Substitutions in a nanobody designed against an Arm DNA-binding domain-containing protein

The target is an Arm DNA-binding domain-containing protein from Gammaproteobacteria.

Target sequence: MPRLAIPLSDLKCRTAKPRDRAYKLFDGGGMYLYVAPSGSKTWRLRYFKLNGKEGTLIIGKYPIVSLAVARTKRDEAKALLLDNLDPMEEKQKAKIAAQRASLLFETVA

Starting nanobody, numbered sequentially rather than by an antibody scheme: QVQLQESGGGLVQAGGSLRLSCAASGSISDVYFMTWYRQAPGKQREWVATMQSRGRTAYASSVEGRFTLSRDNAKNTVYLQMNSLKPEDTAVYYCNLKQDGQQYWGQGTQVTVSS

Predicted complex (target, then binder):
Amino acid sequence: MPRLAIPLSDLKCRTAKPRDRAYKLFDGGGMYLYVAPSGSKTWRLRYFKLNGKEGTLIIGKYPIVSLAVARTKRDEAKALLLDNLDPMEEKQKAKIAAQRASLLFETVA
Amino acid sequence: QVQLQESGGGLVQAGGSLRLSCAASGSISDVYFMTWYRQAPGKQREWVATMQSRGRTAYASSVEGRFTLSRDNAKNTVYLQMNSLKPEDTAVYYCNLKQDGQQYWGQGTQVTVSS
Repeated sequence: MPRLAIPLSDLKCRTAKPRDRAYKLFDGGGMYLYVAPSGSKTWRLRYFKLNGKEGTLIIGKYPIVSLAVARTKRDEAKALLLDNLDPMEEKQKAKIAAQRASLLFETVA
Repeated sequence: QVQLQESGGGLVQAGGSLRLSCAASGSISDVYFMTWYRQAPGKQREWVATMQSRGRTAYASSVEGRFTLSRDNAKNTVYLQMNSLKPEDTAVYYCNLKQDGQQYWGQGTQVTVSS
């Protein structure tokens, strides 16, 4: 069932307590804070693809990734979707490219 | 909230054509997917075609080359032109809008293709 998302505050994110089962705190645009029973809090984005399937992008852990940064990453993912790019695949490409750049720096040094 | 209104279903002879319409109203995101699904009696709902908000399209292999998506940007309406219809295309066709991690469904429109 669709529902209106009331945007989160940092206070809400910081004070969210673990429960017996994992739960979601929705910020809007498909993004939510996933709160695990362990107390781990992870920004996630539910999105849809051109082939009718869906995906979930893991943006990063709260509070290392702040609410403001998570919102920026959500908007970047939406821009990728407009270009028919899969945000999860693009994140993996960037990770591999960073690993290669690090290896090249070590070799030159 | 989003509301979807399908139209254009009906009875048509094999080899004929129909054009389905899906009009969307309400809060439409700048990033969305307008999708057609269909469900024949006794079968599971199957994906037919999708149009992304910038106009990119994708089709199921069973309908590619026969069905074409188009849209009227001013009316927030997507059209499914169904040509060379076959009896196996008989189904209830559902319009679906995907945006912001949520889905919205129309009520469905019956398409019946007689031999």

All structures and binding effects described here are computational predictions, with no experimental measurement behind them.

1. The R56G mutant is predicted to bind worse than the starting design, which remains the reference. Arg56 in the binder's CDR2 rests against the target's Asn84, whereas glycine only grazes that residue and Leu50. Binder Gln52 gains a hydrogen bond to Asn84, but binder Gln102 loses one to the backbone of target Arg3. The position probably benefits from a side chain long enough to reach the target.

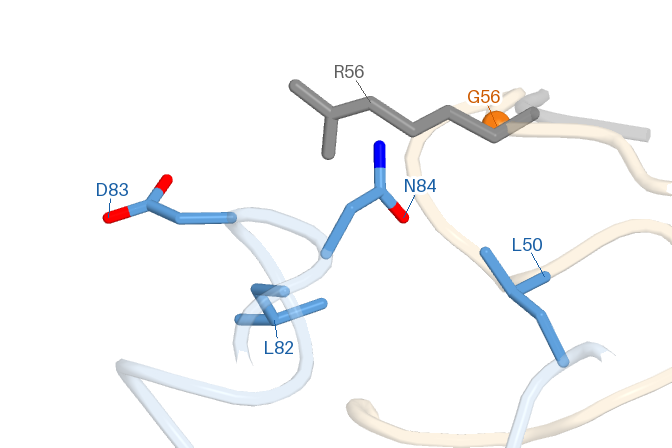
R56G with target Leu50, Leu82, Asp83 and Asn84; in the close-ups, the old side chain is gray, the new one orange and the target's residues blue. Throughout, dashed lines are the polar contacts of just the one model drawn; the text goes by what most predictions agree on, which may be fewer bonds.

2. Q52N, also in CDR2, scores below the reference. Gln52 hydrogen-bonds to the backbone of the target's helical residues Leu81 and Leu82. The shorter asparagine keeps the bond to Leu82 and touches target Leu50, but no longer bonds to Leu81, suggesting that the amide needs glutamine's reach. The binder's Arg56 and Gln102 also lose their contacts with Asn84 and the Arg3 backbone, respectively.

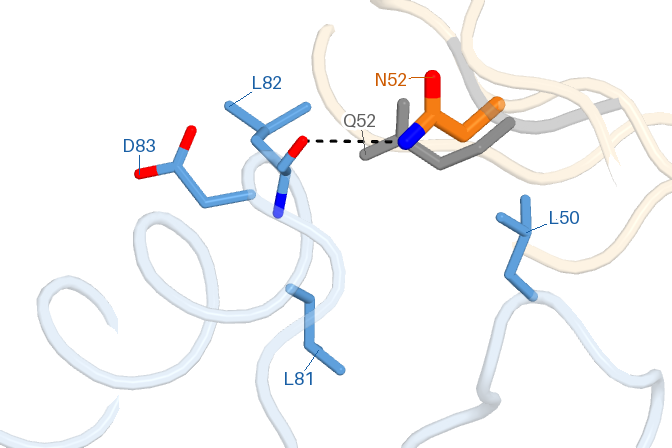
Q52N beside target Leu50, Leu81, Leu82 and Asp83.

3. Q52R is predicted to be strongly deleterious. No reliable bound arrangement emerges, so there are no new contacts to compare with glutamine's bonds to the target helix. Arginine can also donate hydrogen bonds, but its longer, charged side chain may not fit where the neutral amide does.

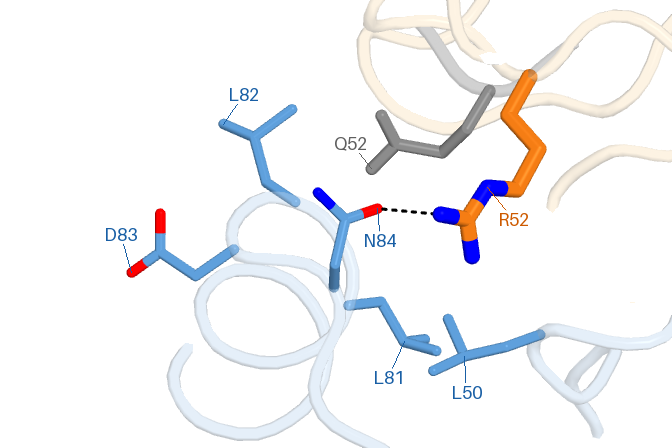
Q52R with target Leu50 and the stretch from Leu81 to Asn84.

4. The CDR3 substitution G101Y scores far below the reference. The backbone of Gly101 hydrogen-bonds to Arg46 on a target strand, while the tyrosine mutant cannot be placed on the target with confidence. The loop may lie too close to admit a side chain, or may need a conformation that glycine adopts most easily.

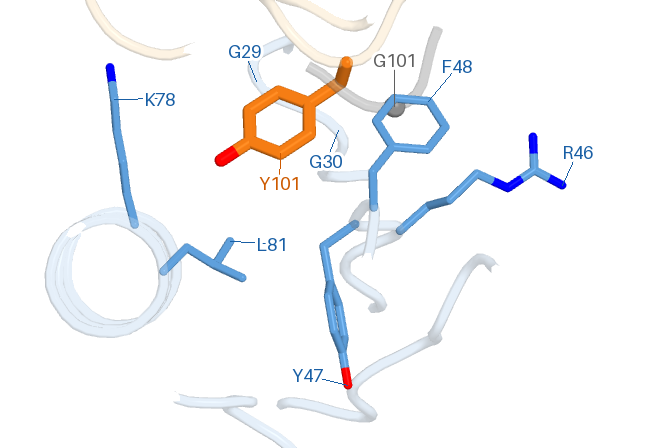
G101Y among target Gly29, Gly30, Arg46, Phe48, Lys78 and Leu81.

5. R54I underperforms the reference in silico. Arg54 in CDR2 lies along the target's Leu82 and forms a salt bridge with Asp83. Isoleucine preserves the nonpolar contact but has no charge to pair with the aspartate, which is the likely cost.

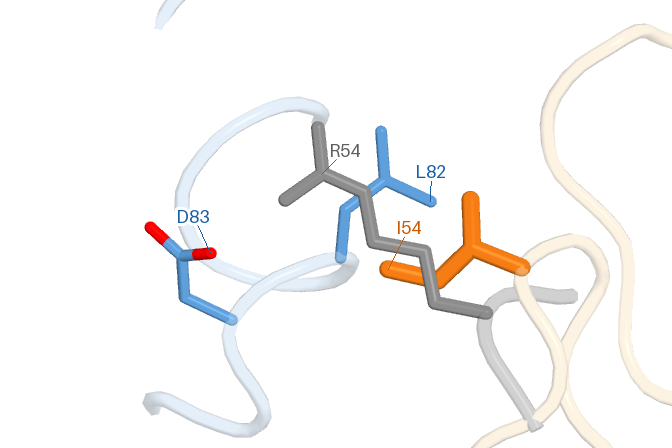
R54I next to target Leu82 and Asp83.

6. R54H is predicted to bind much worse, and the model finds no dependable complex. Histidine is shorter than arginine and mostly uncharged at neutral pH, making it a poor partner for target Asp83. Isoleucine also lacks the charge and has a milder effect, however, so the size of this decline is unexplained.

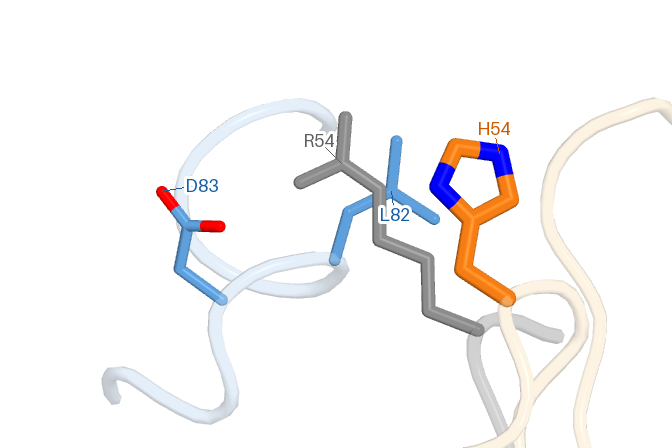
R54H with target Leu82 and Asp83.

7. In CDR1, F33V is predicted to be very harmful. The ring of Phe33 covers the target's Phe48, Lys49 and Leu50, where a strand runs into a loop. With valine, the binding mode becomes uncertain. A small, branched side chain probably cannot span this surface, even though it is hydrophobic.

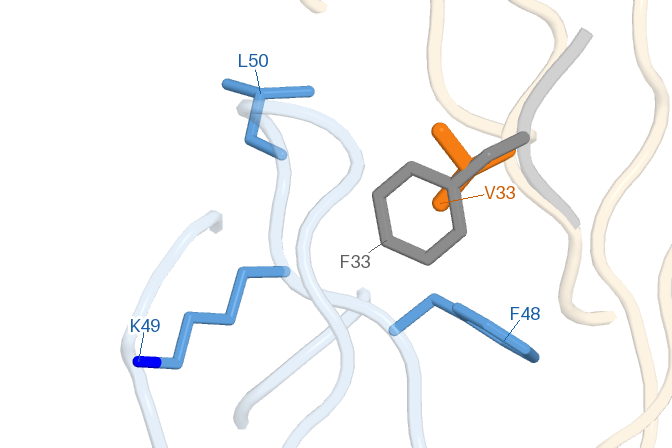
F33V against target Phe48, Lys49 and Leu50.

8. The K98R mutant underperforms by a wide margin in silico. Lys98 in CDR3 leans on the target's Phe48, presumably through its aliphatic stem. Arginine conserves the charge, yet gives no trustworthy model of the complex. Its broader guanidinium group may be hard to accommodate, although no contact establishes this.

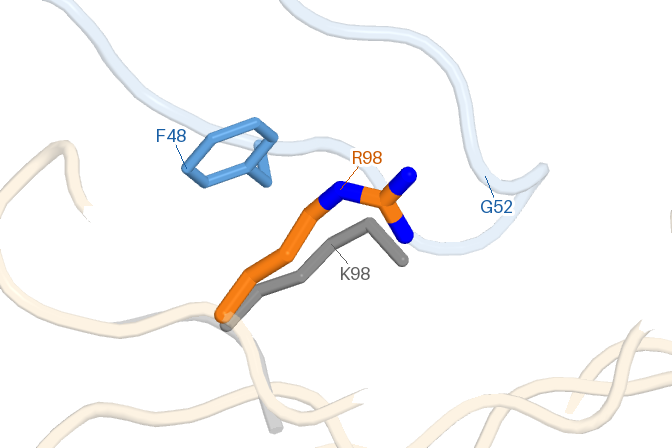
K98R near target Phe48 and Gly52.

9. G101S is predicted to bind far worse than the reference. As with tyrosine, no convincing complex is obtained, leaving the fate of the backbone bond to target Arg46 unknown. Since serine is small, the result suggests a need for glycine itself, beyond a simple limit on bulk.

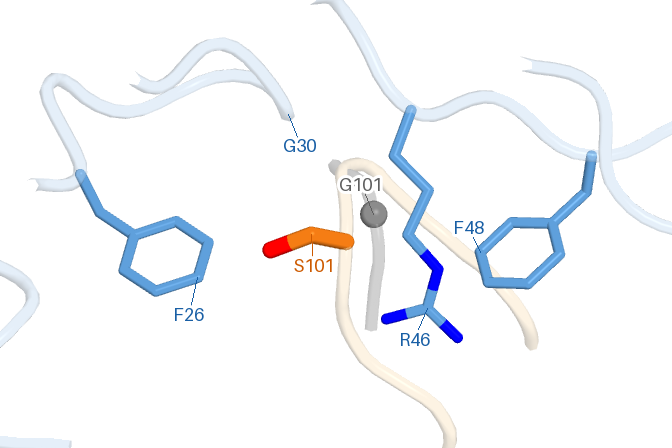
G101S with target Phe26, Gly30, Arg46 and Phe48.

10. F33Y is predicted to be beneficial and becomes the new reference. Tyrosine retains phenylalanine's packing against target Phe48, Lys49 and Leu50 and adds a hydrogen bond to the Phe48 backbone. The gain plausibly comes from a hydroxyl that finds a polar partner while the ring continues to cover the surface.

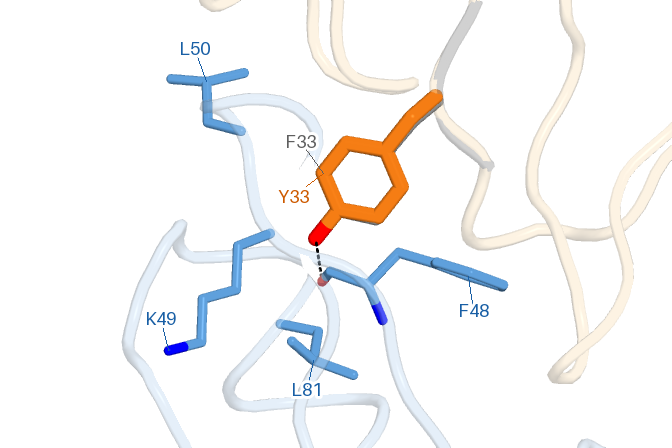
F33Y beside target Phe48, Lys49, Leu50 and Leu81.

11. Q102L, made on the Tyr33 background, is predicted to be neutral and is not carried forward. Gln102 in CDR3 touches the target's Pro2 and Arg3 and hydrogen-bonds to the Arg3 backbone. Leucine keeps only the Pro2 contact. Either the bond near the target's amino terminus contributes little, or nonpolar contact with the proline compensates for it.

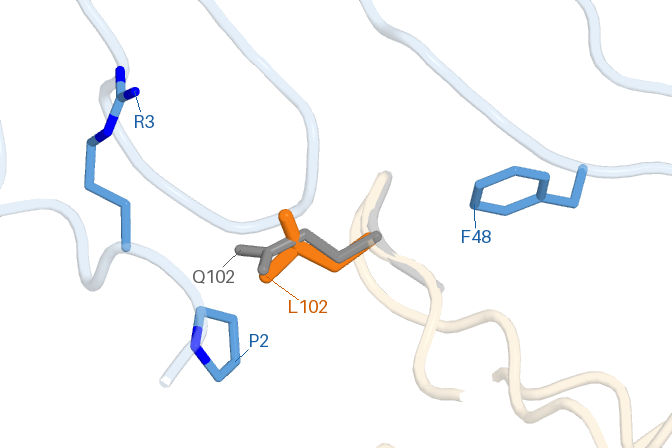
Q102L with target Pro2, Arg3 and Phe48.

12. D100V scores far below the reference. Asp100 in CDR3 sits against target Gly29, makes a main-chain hydrogen bond with the backbone of Gly30, and forms a salt bridge with Lys78. The valine mutant has no well-defined position on the target. Loss of the negative charge may be responsible, as may a branch close to the backbone where the binder and target loops meet.

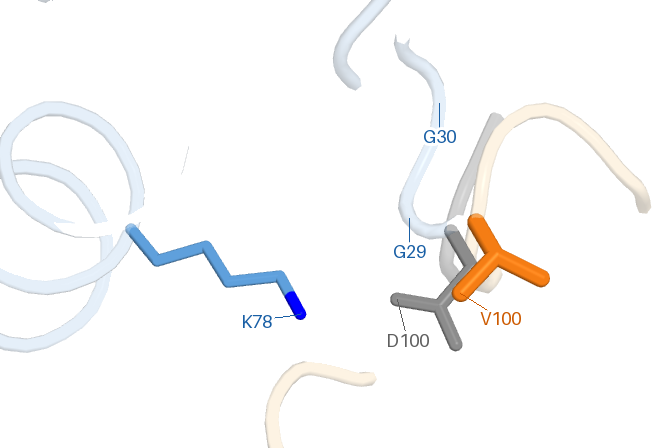
D100V near target Gly29, Gly30 and Lys78.

13. D100T is likewise predicted to be highly deleterious, again without a reliable complex. A hydroxyl does not appear to replace the carboxylate that pairs with target Lys78. Threonine and valine are both uncharged and beta-branched, so these mutants cannot separate the effect of charge from that of shape.

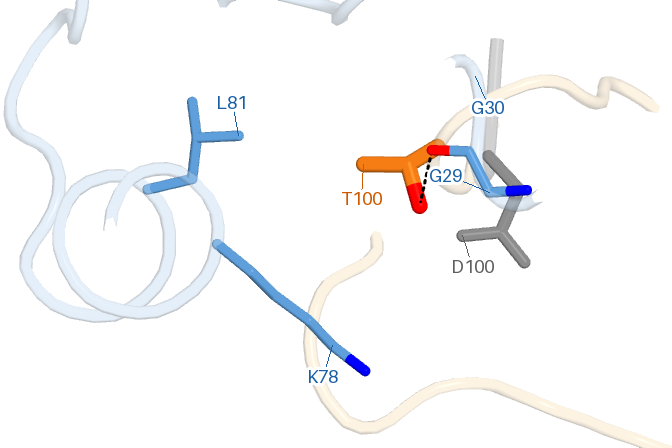
D100T with target Gly29, Gly30, Lys78 and Leu81.

14. The T57S mutant is predicted to bind worse. This CDR2 residue only brushes the target's Leu50, whether it is threonine or serine, so its own contacts do not explain the result. Elsewhere, the binder's framework residue Tyr37 loses a hydrogen bond to the backbone of target Gly52, which may reflect a small shift in how the nanobody sits.

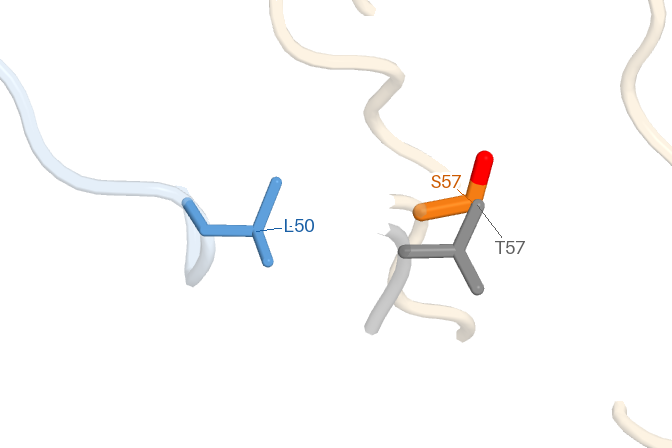
T57S beside target Leu50.

15. V31L outperforms the reference in silico and replaces it, so Leu31 is carried forward alongside Tyr33. Val31 in CDR1 contacts Lys78 and Leu82 on the target helix. Leucine keeps these contacts and extends to Leu81. The longer aliphatic side chain probably fills more of the nonpolar patch formed by the target's leucines and the lysine stem.

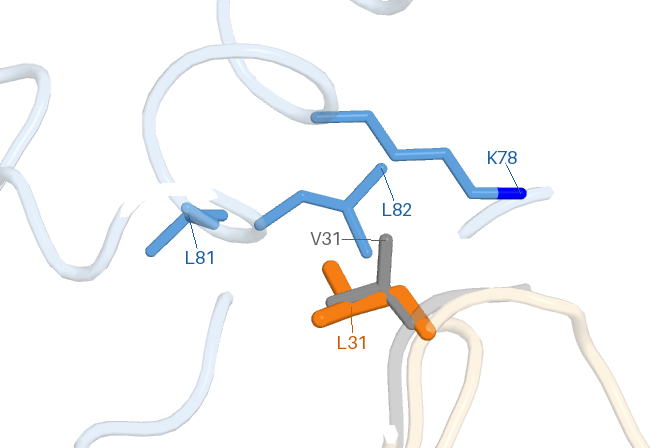
V31L against target Lys78, Leu81 and Leu82.

16. G101Q is predicted to be very harmful relative to the updated reference. Glutamine touches target Gly30, but the backbone hydrogen bond to Arg46 disappears. Binder Asp100 also loses contact with Gly29, and binder Arg56 gives up the Asp83 contact and the bond to the Leu82 backbone that it makes in the reference. Together with the tyrosine and serine results, this suggests that a side chain here disturbs the seating of CDR3, with effects reaching CDR2.

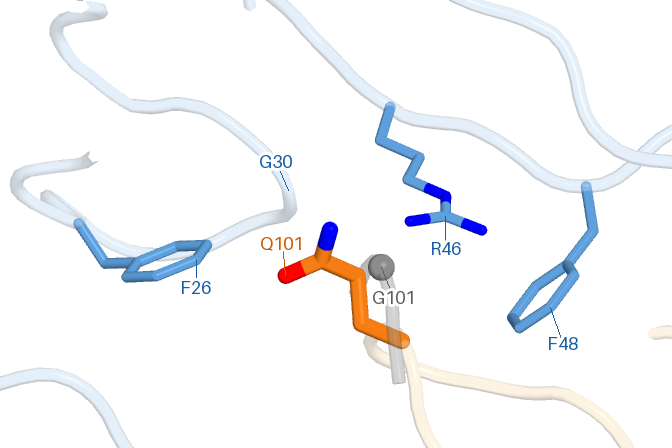
G101Q among target Phe26, Gly30, Arg46 and Phe48.

17. L31F scores far below the reference. Phenylalanine contacts the same target residues as leucine: Lys78, Leu81 and Leu82. Binder Arg56 gains a contact with Leu50, but the salt bridge between binder Arg54 and target Asp83 is lost. The larger, rigid ring may displace the neighbouring CDR2, which would make leucine a better-sized occupant than either valine or phenylalanine.

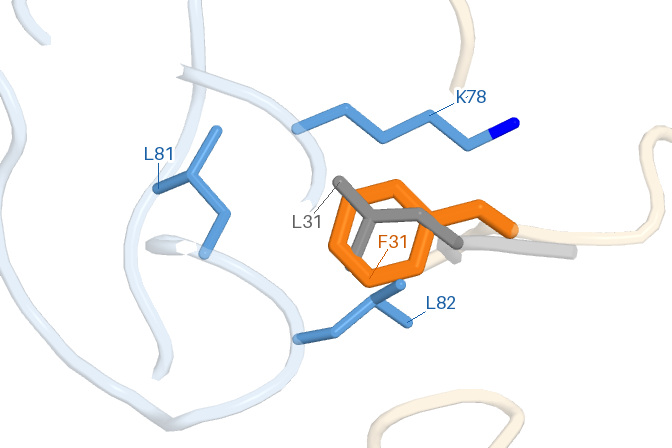
L31F with target Lys78, Leu81 and Leu82.

18. R56K is predicted to be harmless, with no clear gain, and the reference keeps its arginine. Arg56 hydrogen-bonds to the backbone of target Leu82 and touches Asp83 and Asn84. Lysine lacks that bond and lies against Leu50 and Asn84. Given the earlier decline with glycine, a long side chain reaching Asn84 seems to matter more than arginine's particular hydrogen bond.

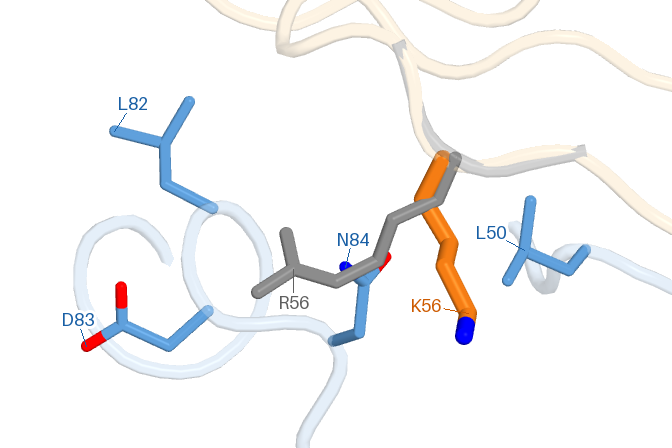
R56K near target Leu50, Leu82, Asp83 and Asn84.

The best design overall combines V31L and F33Y, both in CDR1. It is predicted to bind far better than the starting nanobody, and its interface is modelled with confidence.

Final sequence: QVQLQESGGGLVQAGGSLRLSCAASGSISDLYYMTWYRQAPGKQREWVATMQSRGRTAYASSVEGRFTLSRDNAKNTVYLQMNSLKPEDTAVYYCNLKQDGQQYWGQGTQVTVSS

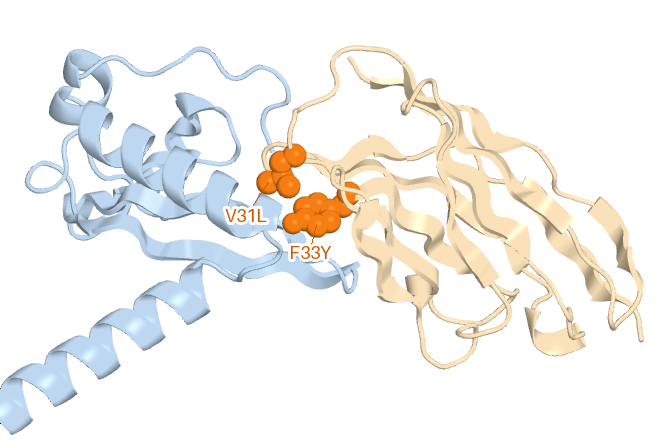
The final complex, with the target in pale blue, the binder in pale orange and the side chains that differ from the start as orange spheres.

Against this target, the predictions favor close coverage of two nonpolar surfaces, supported by hydrogen bonds to the target backbone. The first surface, Phe48 to Leu50, is best served by an aromatic ring at binder position 33, preferably tyrosine, which also bonds to the Phe48 backbone. Binder Lys98 flanks Phe48 and is preferred to arginine. Binder Tyr37, Trp47, Thr50, Ala58 and Gln103 add contacts between target Phe48 and Gly52, although their importance is untested.

The second surface is the helix bearing Lys78, Leu81 and Leu82. Here the predictions favor a medium-sized aliphatic side chain, leucine, at binder position 31, glutamine at 52 to reach the helix backbone, and arginine at 54 to pair with Asp83. Position 56 accepts either long basic residue, and threonine is preferred to serine at 57 for reasons that remain unclear.

In CDR3, the predictions favor Asp100 and Gly101, whose backbones bond to target Gly30 and Arg46, respectively. The aspartate's salt bridge to Lys78 is not seen in the final model, so its shape may matter as well as its charge. Position 102 tolerates leucine as well as glutamine. The changes to avoid are a side chain at 101, an uncharged beta-branched residue at 100, a ring at 31, loss of the ring at 33, a shorter or bulkier residue at 52, and loss of the positive charge at 54.